User: A lone tyrosine sits toward one end of a helical site on this target, an RH1 domain-containing protein from Nematoda. What does an antibody Fv need to bind there?

Target: MVSTEFACVMADSPSRNVTVVDIYDLAAVIGKDFERLIELFGSENFVSLLPKVISALELLESFAGRNERENQEIDRLKCAVERLEAEKRERKEGVLKFQQVFIC

Starting design: VH: QVQLVQSGGEVKKPGASVKVSCKASGYTFTGYFLSWVRQAPGQGLEWMGWIIPHSGDTNYEQKFQGRVTMTTDTSTGTAYMELRSLTSDDTAVYYCARAHDGPGPIFNYGVLGVWGQGTTVTVSS VL: DIQLTQSPDSLAVSLGERATINCKSSQSLRLLFFPGDTLAWYQQKPGQPPKLLIYWADTRASGVPDRFSGSGSGTDFTLTISSLQAEDVAVYYCQQYRTLLYTFGGGTKVDIK

In silico complex, binder last:
């Protein structure tokens, strides 16, 4: 039997979840667009938009971080359940073999 | 010559309100965040909140939420900070401060580059 | 809220010697939009408003002498005065603007020994 860590190595693909790194990449793109727009049109009309965008990106960062932690915990629990079920199965098999020896 | 000139010092009784003014000149008033910062005698700097003159949007530190109102008059280029229900703990020098004007001024929104001279508010019984 | 802890609370340095002031943040001050650390340093002399010295952790504001320098990243920052002058006697504050709720450090008083 291979280690249970091998069975629990990878659970997901990147397309199923937004990561904190994805939010940082989005923030970088938005930031560059803001710099360009300010250079072209001045800052006056964009200054009121900035705190709204920052708040939205920070909220997304918080959700992505929470989602990553929850997925990691689910994976740990799945590995723990698989390990305990395997241990339970081994005990049942040992008991059954012992009973067969005594009956025969 | 960018300047922020504040109203004169005030003496108030506990329970009263105070409204401090900050007259801006030498720049486009609506292009920059304005913060209010206070300093109790012998103490450090305490940020109270900011206002965006263009939109009137405000953001207040939790401690002052419900007691402070920040406003502007864009026609005169003047910012106001009103603090209500004063106690002796509100005795301080109150400053207005404008966001720094440097590369990418929107990204310097929290950098306090220009300061008013301060307004002393004394709350005593 | 992001908390800033300055150390030491006060320090005495001989004229011409190096003064070092530390600021530690409870969270990273790296800005999401732009590579950089959202930390500023201010100097305040008695009876005067604060004066901006450093922003973006290491960028000197216009008119600030070369002896003032900022360094550090993430959560740990330093203001260094390479050769203390008499006019540098003041209280120095760090300030974060990583979030829309700004905070200041408690201040560091610098005196001549």
């Amino acid at each position: 039997m291979v280690s249970t860590e091998f069975a629990c190595v990878m659970a997901d693909s990147p397309s199923r979840n937004v990561t904190v790194v994805d939010i940082y990449d989005l923030a970088a793109v938005i930031g560059k667009d803001f710099e360009r727009l300010i250079e072209l049109f001045g800052s006056e009309n964009f200054v009121s938009l900035l705190p709204k965008v920052i708040s939205a990106l920070e909220l997304l960062e918080s959700f992505a971080g929470r989602n990553e932690r929850e997925n990691q915990e689910i994976d740990r629990l799945k590995c723990a359940v698989e390990r305990l079920e395997a241990e339970k199965r081994e005990r049942k098999e040992g008991v059954l073999k012992f009973q067969q020896v005594f009956i025969c | 010559q960018v300047q922020l000139v504040q109203s004169g010092g005030e003496v108030k009784k506990p329970g009263a309100s105070v409204k401090v003014s900050c007259k801006a000149s030498g720049y486009t008033f609506t292009g920059y965040f304005l913060s209010w910062v206070r300093q109790a005698p012998g103490q450090g700097l305490e940020w109270m909140g900011w206002i965006i003159p263009h939109s009137g949007d405000t953001n207040y530190e939790q401690k002052f939420q419900g007691r402070v109102t920040m406003t502007t008059d864009t026609s005169t280029g003047t910012a106001y900070m009103e603090l209500r229900s004063l106690t002796s703990d509100d005795t301080a020098v109150y400053y207005c401060a404008r966001a720094h004007d440097g590369p990418g001024p929107i990204f310097n929104y929290g950098v306090l580059g220009v300061w008013g001279q301060g307004t002393t508010v004394t709350v005593s019984s | 809220d992001i908390q800033l802890t300055q150390s030491p609370d006060s320090l005495a340095v001989s004229l011409g010697e190096r003064a070092t002031i530390n600021c530690k943040s409870s969270q990273s001050l790296r800005l999401l939009f732009f590579p950089g650390d959202t930390l500023a340093w201010y100097q305040q002399k008695p009876g005067q408003p604060p004066k901006l010295l450093i922003y973006w952790a290491d960028t000197r504001a216009s008119g600030v002498p070369d002896r003032f320098s900022g360094s550090g990243s993430g959560t740990d920052f330093t203001l260094t005065i390479s050769s203390l002058q008499a006019e540098d006697v003041a209280v120095y504050y760090c300030q974060q603007y990583r979030t829309l709720l700004y905070t200041f450090g408690g201040g560091t008083k610098v005196d001549i020994k």

Advisor: The site mixes hydrophobic side chains with charged ones, mostly glutamates. Every structure and binding change here is a computed prediction, not an observation. HC and LC mark the binder's heavy and light chains, each numbered sequentially.

User: Start by evaluating HC I106→F in CDR-H3 with LC F33→L in CDR-L1.

Advisor: The starting design, our baseline, has no reliable pose, so its contacts are unknown. These edits have no discernible effect on predicted affinity. The pose stays uncertain, and neither is kept.

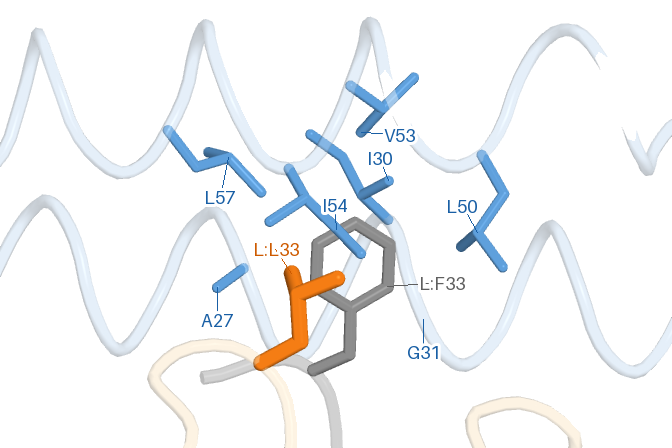
LC F33→L is shown near target I30, L50 and I54, with the old side chain gray, the new one orange and target residues blue. Only one of the repeated predictions is pictured each time, with dashes for its possible hydrogen bonds; the text follows the consensus of the predictions, so the two can differ.

User: Might HC W50→R with HC S55→T, both in CDR-H2, bind more poorly?

Advisor: Yes, poorer binding is expected. The variant cannot be placed reliably either, so contacts offer no explanation.

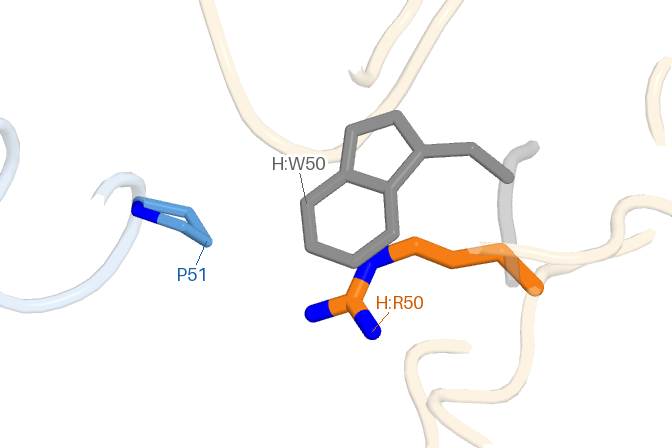
HC W50→R is shown with target P51.

User: Do HC F33→L in CDR-H1 and LC L32→K in CDR-L1 make a better or a worse binder?

Advisor: A worse one, by prediction. One edit removes a ring and the other adds a charge, but without a settled pose neither can be blamed.

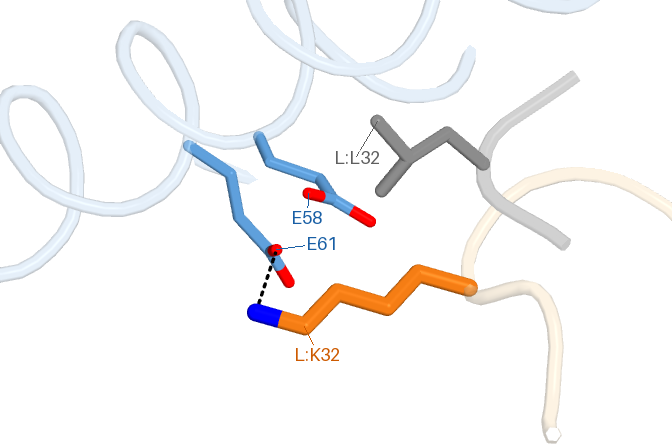
LC L32→K is shown near target E58 and E61, with the old binder laid onto the new pose.

User: Would HC I52→W in CDR-H2 with HC Y109→S in CDR-H3 bind more weakly than the baseline, or more strongly?

Advisor: More weakly, the prediction suggests. Placement remains unresolved, and the cost could come from the added bulk, the lost ring or both.

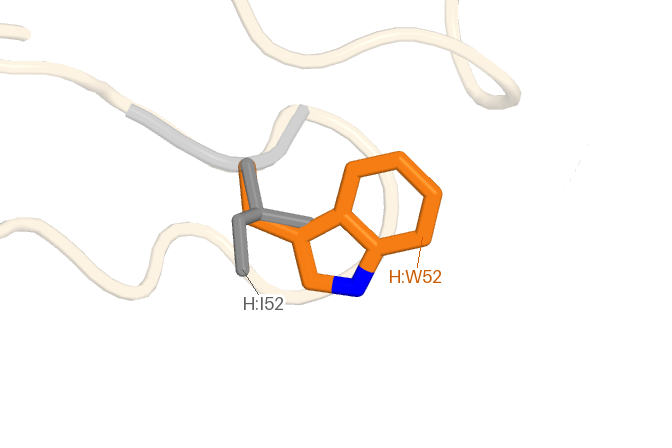
HC I52→W is shown with the old binder laid onto the new pose and no target residue near enough to draw.

User: Evaluate HC F107→N in CDR-H3 with LC L100→Y in CDR-L3.

Advisor: Predicted affinity decreases. Both positions become more polar, though there are no dependable contacts to say whether that matters.

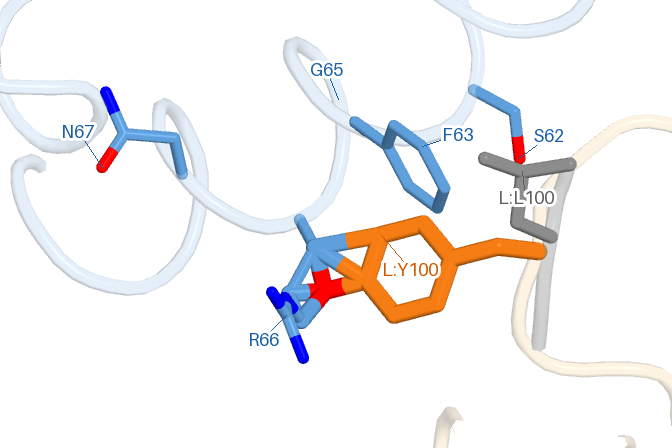
LC L100→Y is shown near target S62, F63 and R66, with the old binder overlaid on the new pose.

User: Might HC T30→K in CDR-H1, paired with LC L32→K, bind more poorly?

Advisor: Yes, it is expected to, again with no clear pose. Both rounds containing LC L32→K fare worse, which casts suspicion on that lysine without isolating it.

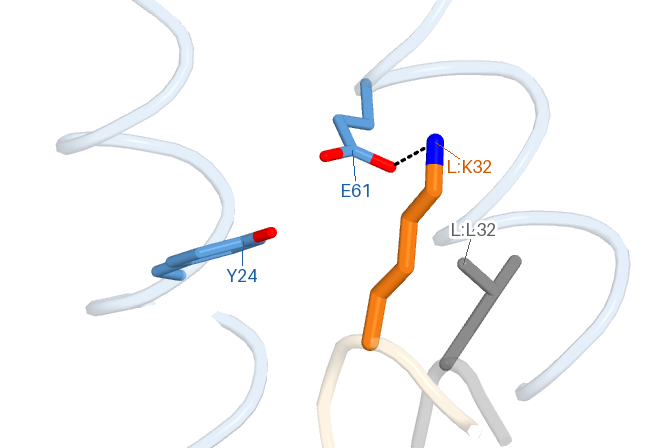
LC L32→K is shown near target Y24 and E61, with the old binder overlaid on the new pose.

User: Is the binder better or worse with HC T30→R and HC S55→E?

Advisor: Neither; predicted binding stays comparable. Contacts do emerge: HC R30 grazes target E44 and V47, while HC E55 rests against target S48, hydrogen-bonds to it and forms a salt bridge with target K52. Exposed polar pairs may barely repay the cost of shedding water. The edits are not kept.

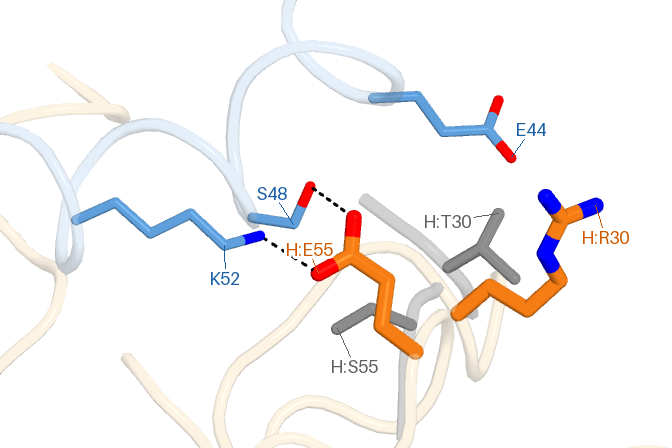
HC T30→R and HC S55→E are shown with target E44, S48 and K52.

User: Would HC S55→Y with LC F33→Y bind more weakly or more strongly?

Advisor: More weakly, as modelled, with no trustworthy pose to explain why. The starting design is still the baseline.

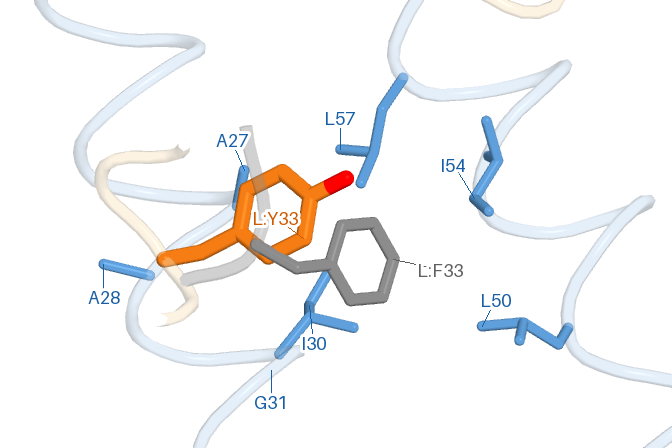
LC F33→Y is shown near target I30, G31, L50 and I54.

User: Evaluate LC L31→A with LC F34→Y, both in CDR-L1.

Advisor: Neither old residue has known contacts. Predicted affinity increases greatly, and this pair becomes the baseline. Yet LC A31 only brushes target Y24, and LC Y34 makes no consistent contact, so direct interactions do not explain the gain. The edits may help the loop present neighbouring residues, but their contributions cannot be separated.

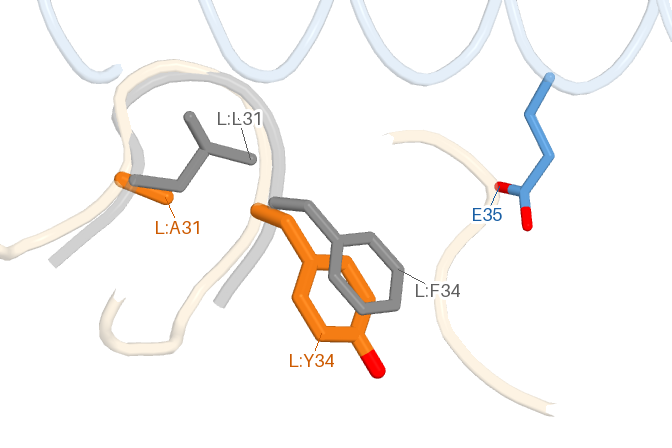
LC L31→A and LC F34→Y are shown with target E35.

User: Might HC I106→R with LC L100→W bind more poorly?

Advisor: In the baseline, HC I106 lies against target F34, E35 and I38, and LC L100 against target P51 and I54. Yes, far poorer binding is expected, and the edits are dropped. The defined pose disappears. Arginine may put a charge on a largely hydrophobic patch, and tryptophan may be too large for the leucine's place.

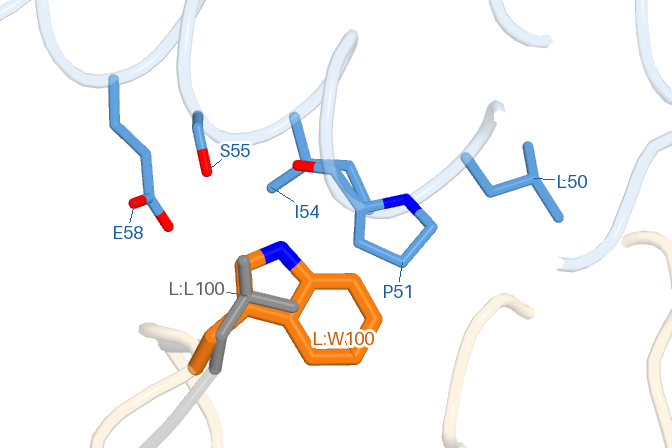
LC L100→W is shown near target P51, I54 and E58.

User: Do HC F33→L and LC R98→F, the latter in CDR-L3, make a better or a worse binder?

Advisor: HC F33 covers target V47 and P51. LC R98 hydrogen-bonds to target Y24 and forms salt bridges with target E58 and E61. The prediction is a much worse binder, so the baseline stands. The variant has no reliable placement. Phenylalanine cannot replace those polar bonds, which is a plausible cause, though losing the HC ring may also matter.

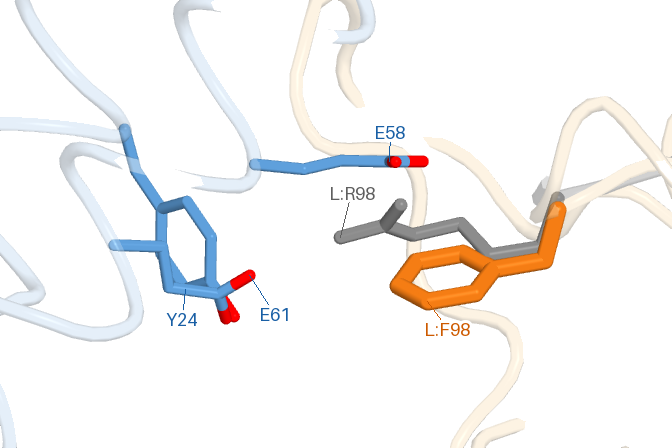
LC R98→F is shown with target Y24, E58 and E61.

User: Would HC I106→F with LC L32→Y bind more weakly or more strongly?

Advisor: HC I106 touches target F34, E35 and I38, while LC L32 touches target Y24 and L57. Stronger binding is predicted, and both edits join the baseline. HC F106 keeps target F34 and I38. LC Y32 keeps the leucine's partners, reaches target A27, E58 and E61, and hydrogen-bonds to that last glutamate. Meanwhile, LC R98 loses its salt bridge to target E58.

Tyrosine's ring and hydroxyl seem suited to this border between hydrophobic and acidic surface, although either edit could contribute.

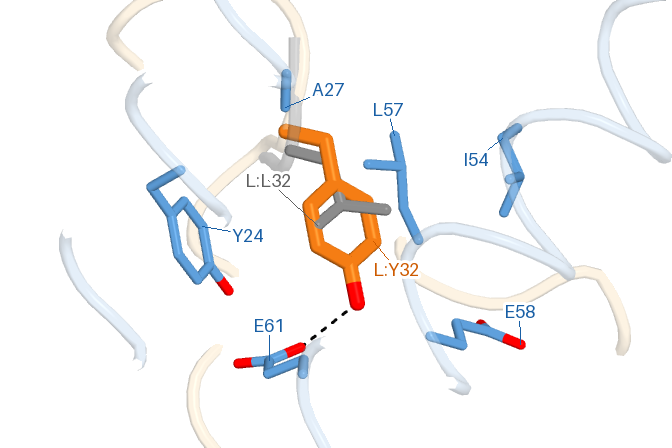
LC L32→Y is shown near target Y24, A27, L57, E58 and E61.

User: Evaluate HC P105→A in CDR-H3 with LC R98→K.

Advisor: HC P105 has no persistent contact, and LC R98 bonds with target Y24 and E61. Predicted affinity increases, and both edits are carried forward. LC K98 preserves the hydrogen bond and salt bridge, while HC A105 still has no regular partner. Nearby, HC F106 gains target S43 and V47, and HC F107 gains target E35. Removing proline may let the loop settle closer, but no round tests that alone.

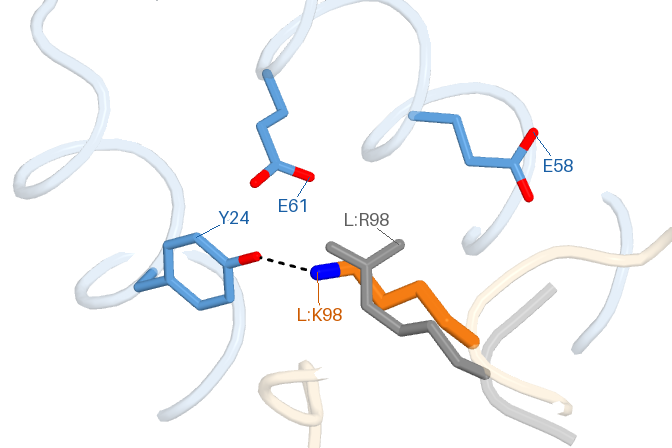
LC R98→K is shown with target Y24, E58 and E61.

User: Might HC G31→S in CDR-H1 with LC Y32→I bind more poorly?

Advisor: HC G31 just skims target V47, while LC Y32 spans target Y24, A27, L57, E58 and E61. Yes, poorer binding is expected, so neither edit stays. HC S31 lightly touches target S43, E44 and V47. LC I32 loses target A27 and E61, including the hydrogen bond. That loss probably outweighs a new backbone hydrogen bond between LC R30 and target Y24, though the serine may share the blame.

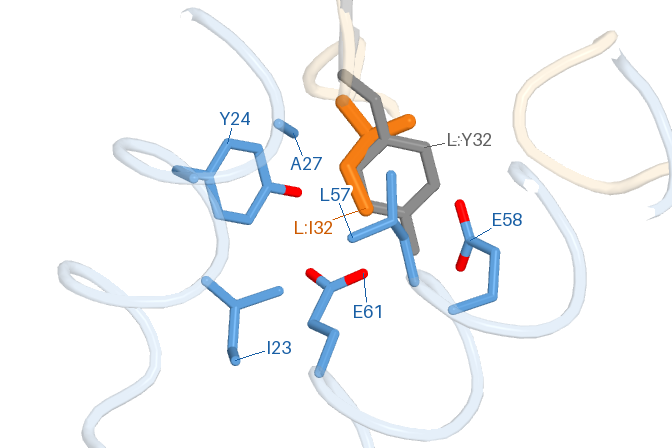
LC Y32→I is shown near target Y24, A27, L57, E58 and E61.

User: Which design comes out best overall?

Advisor: The one carrying HC P105→A and I106→F with LC L31→A, L32→Y, F34→Y and R98→K. It is predicted to bind far better than the start, with moderate confidence in its interface.

Final design: VH: QVQLVQSGGEVKKPGASVKVSCKASGYTFTGYFLSWVRQAPGQGLEWMGWIIPHSGDTNYEQKFQGRVTMTTDTSTGTAYMELRSLTSDDTAVYYCARAHDGPGAFFNYGVLGVWGQGTTVTVSS VL: DIQLTQSPDSLAVSLGERATINCKSSQSLRAYFYPGDTLAWYQQKPGQPPKLLIYWADTRASGVPDRFSGSGSGTDFTLTISSLQAEDVAVYYCQQYKTLLYTFGGGTKVDIK

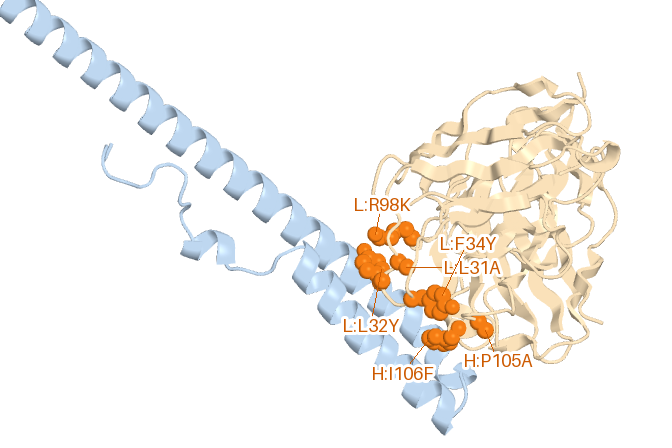
The whole complex is shown with the target pale blue, the binder pale orange and side chains that differ from the start as orange spheres.

User: What does this target want from a binder?

Advisor: The predictions favor aromatic and aliphatic side chains along its hydrophobic face. HC F106 and F107 share target F34 and L50, while LC F33 and HC Y109 meet target L50 and I54. HC F33, W50 and I52 join LC L100 around target P51.

At the edges, they favor polar partners: tyrosine at LC 32 and a positive charge at LC 98 for target Y24 and E61. HC T30 and H54 hydrogen-bond to target E44, and HC D57 pairs with target K52. Loop residues with little contact may matter too, since the largest predicted gain comes with LC A31 and Y34.

They argue against lysine or isoleucine at LC 32, arginine at HC 106, large aromatics at LC 100, phenylalanine at LC 98 and removing the HC's interface rings. Each warning rests on paired edits, so none is established for a single residue.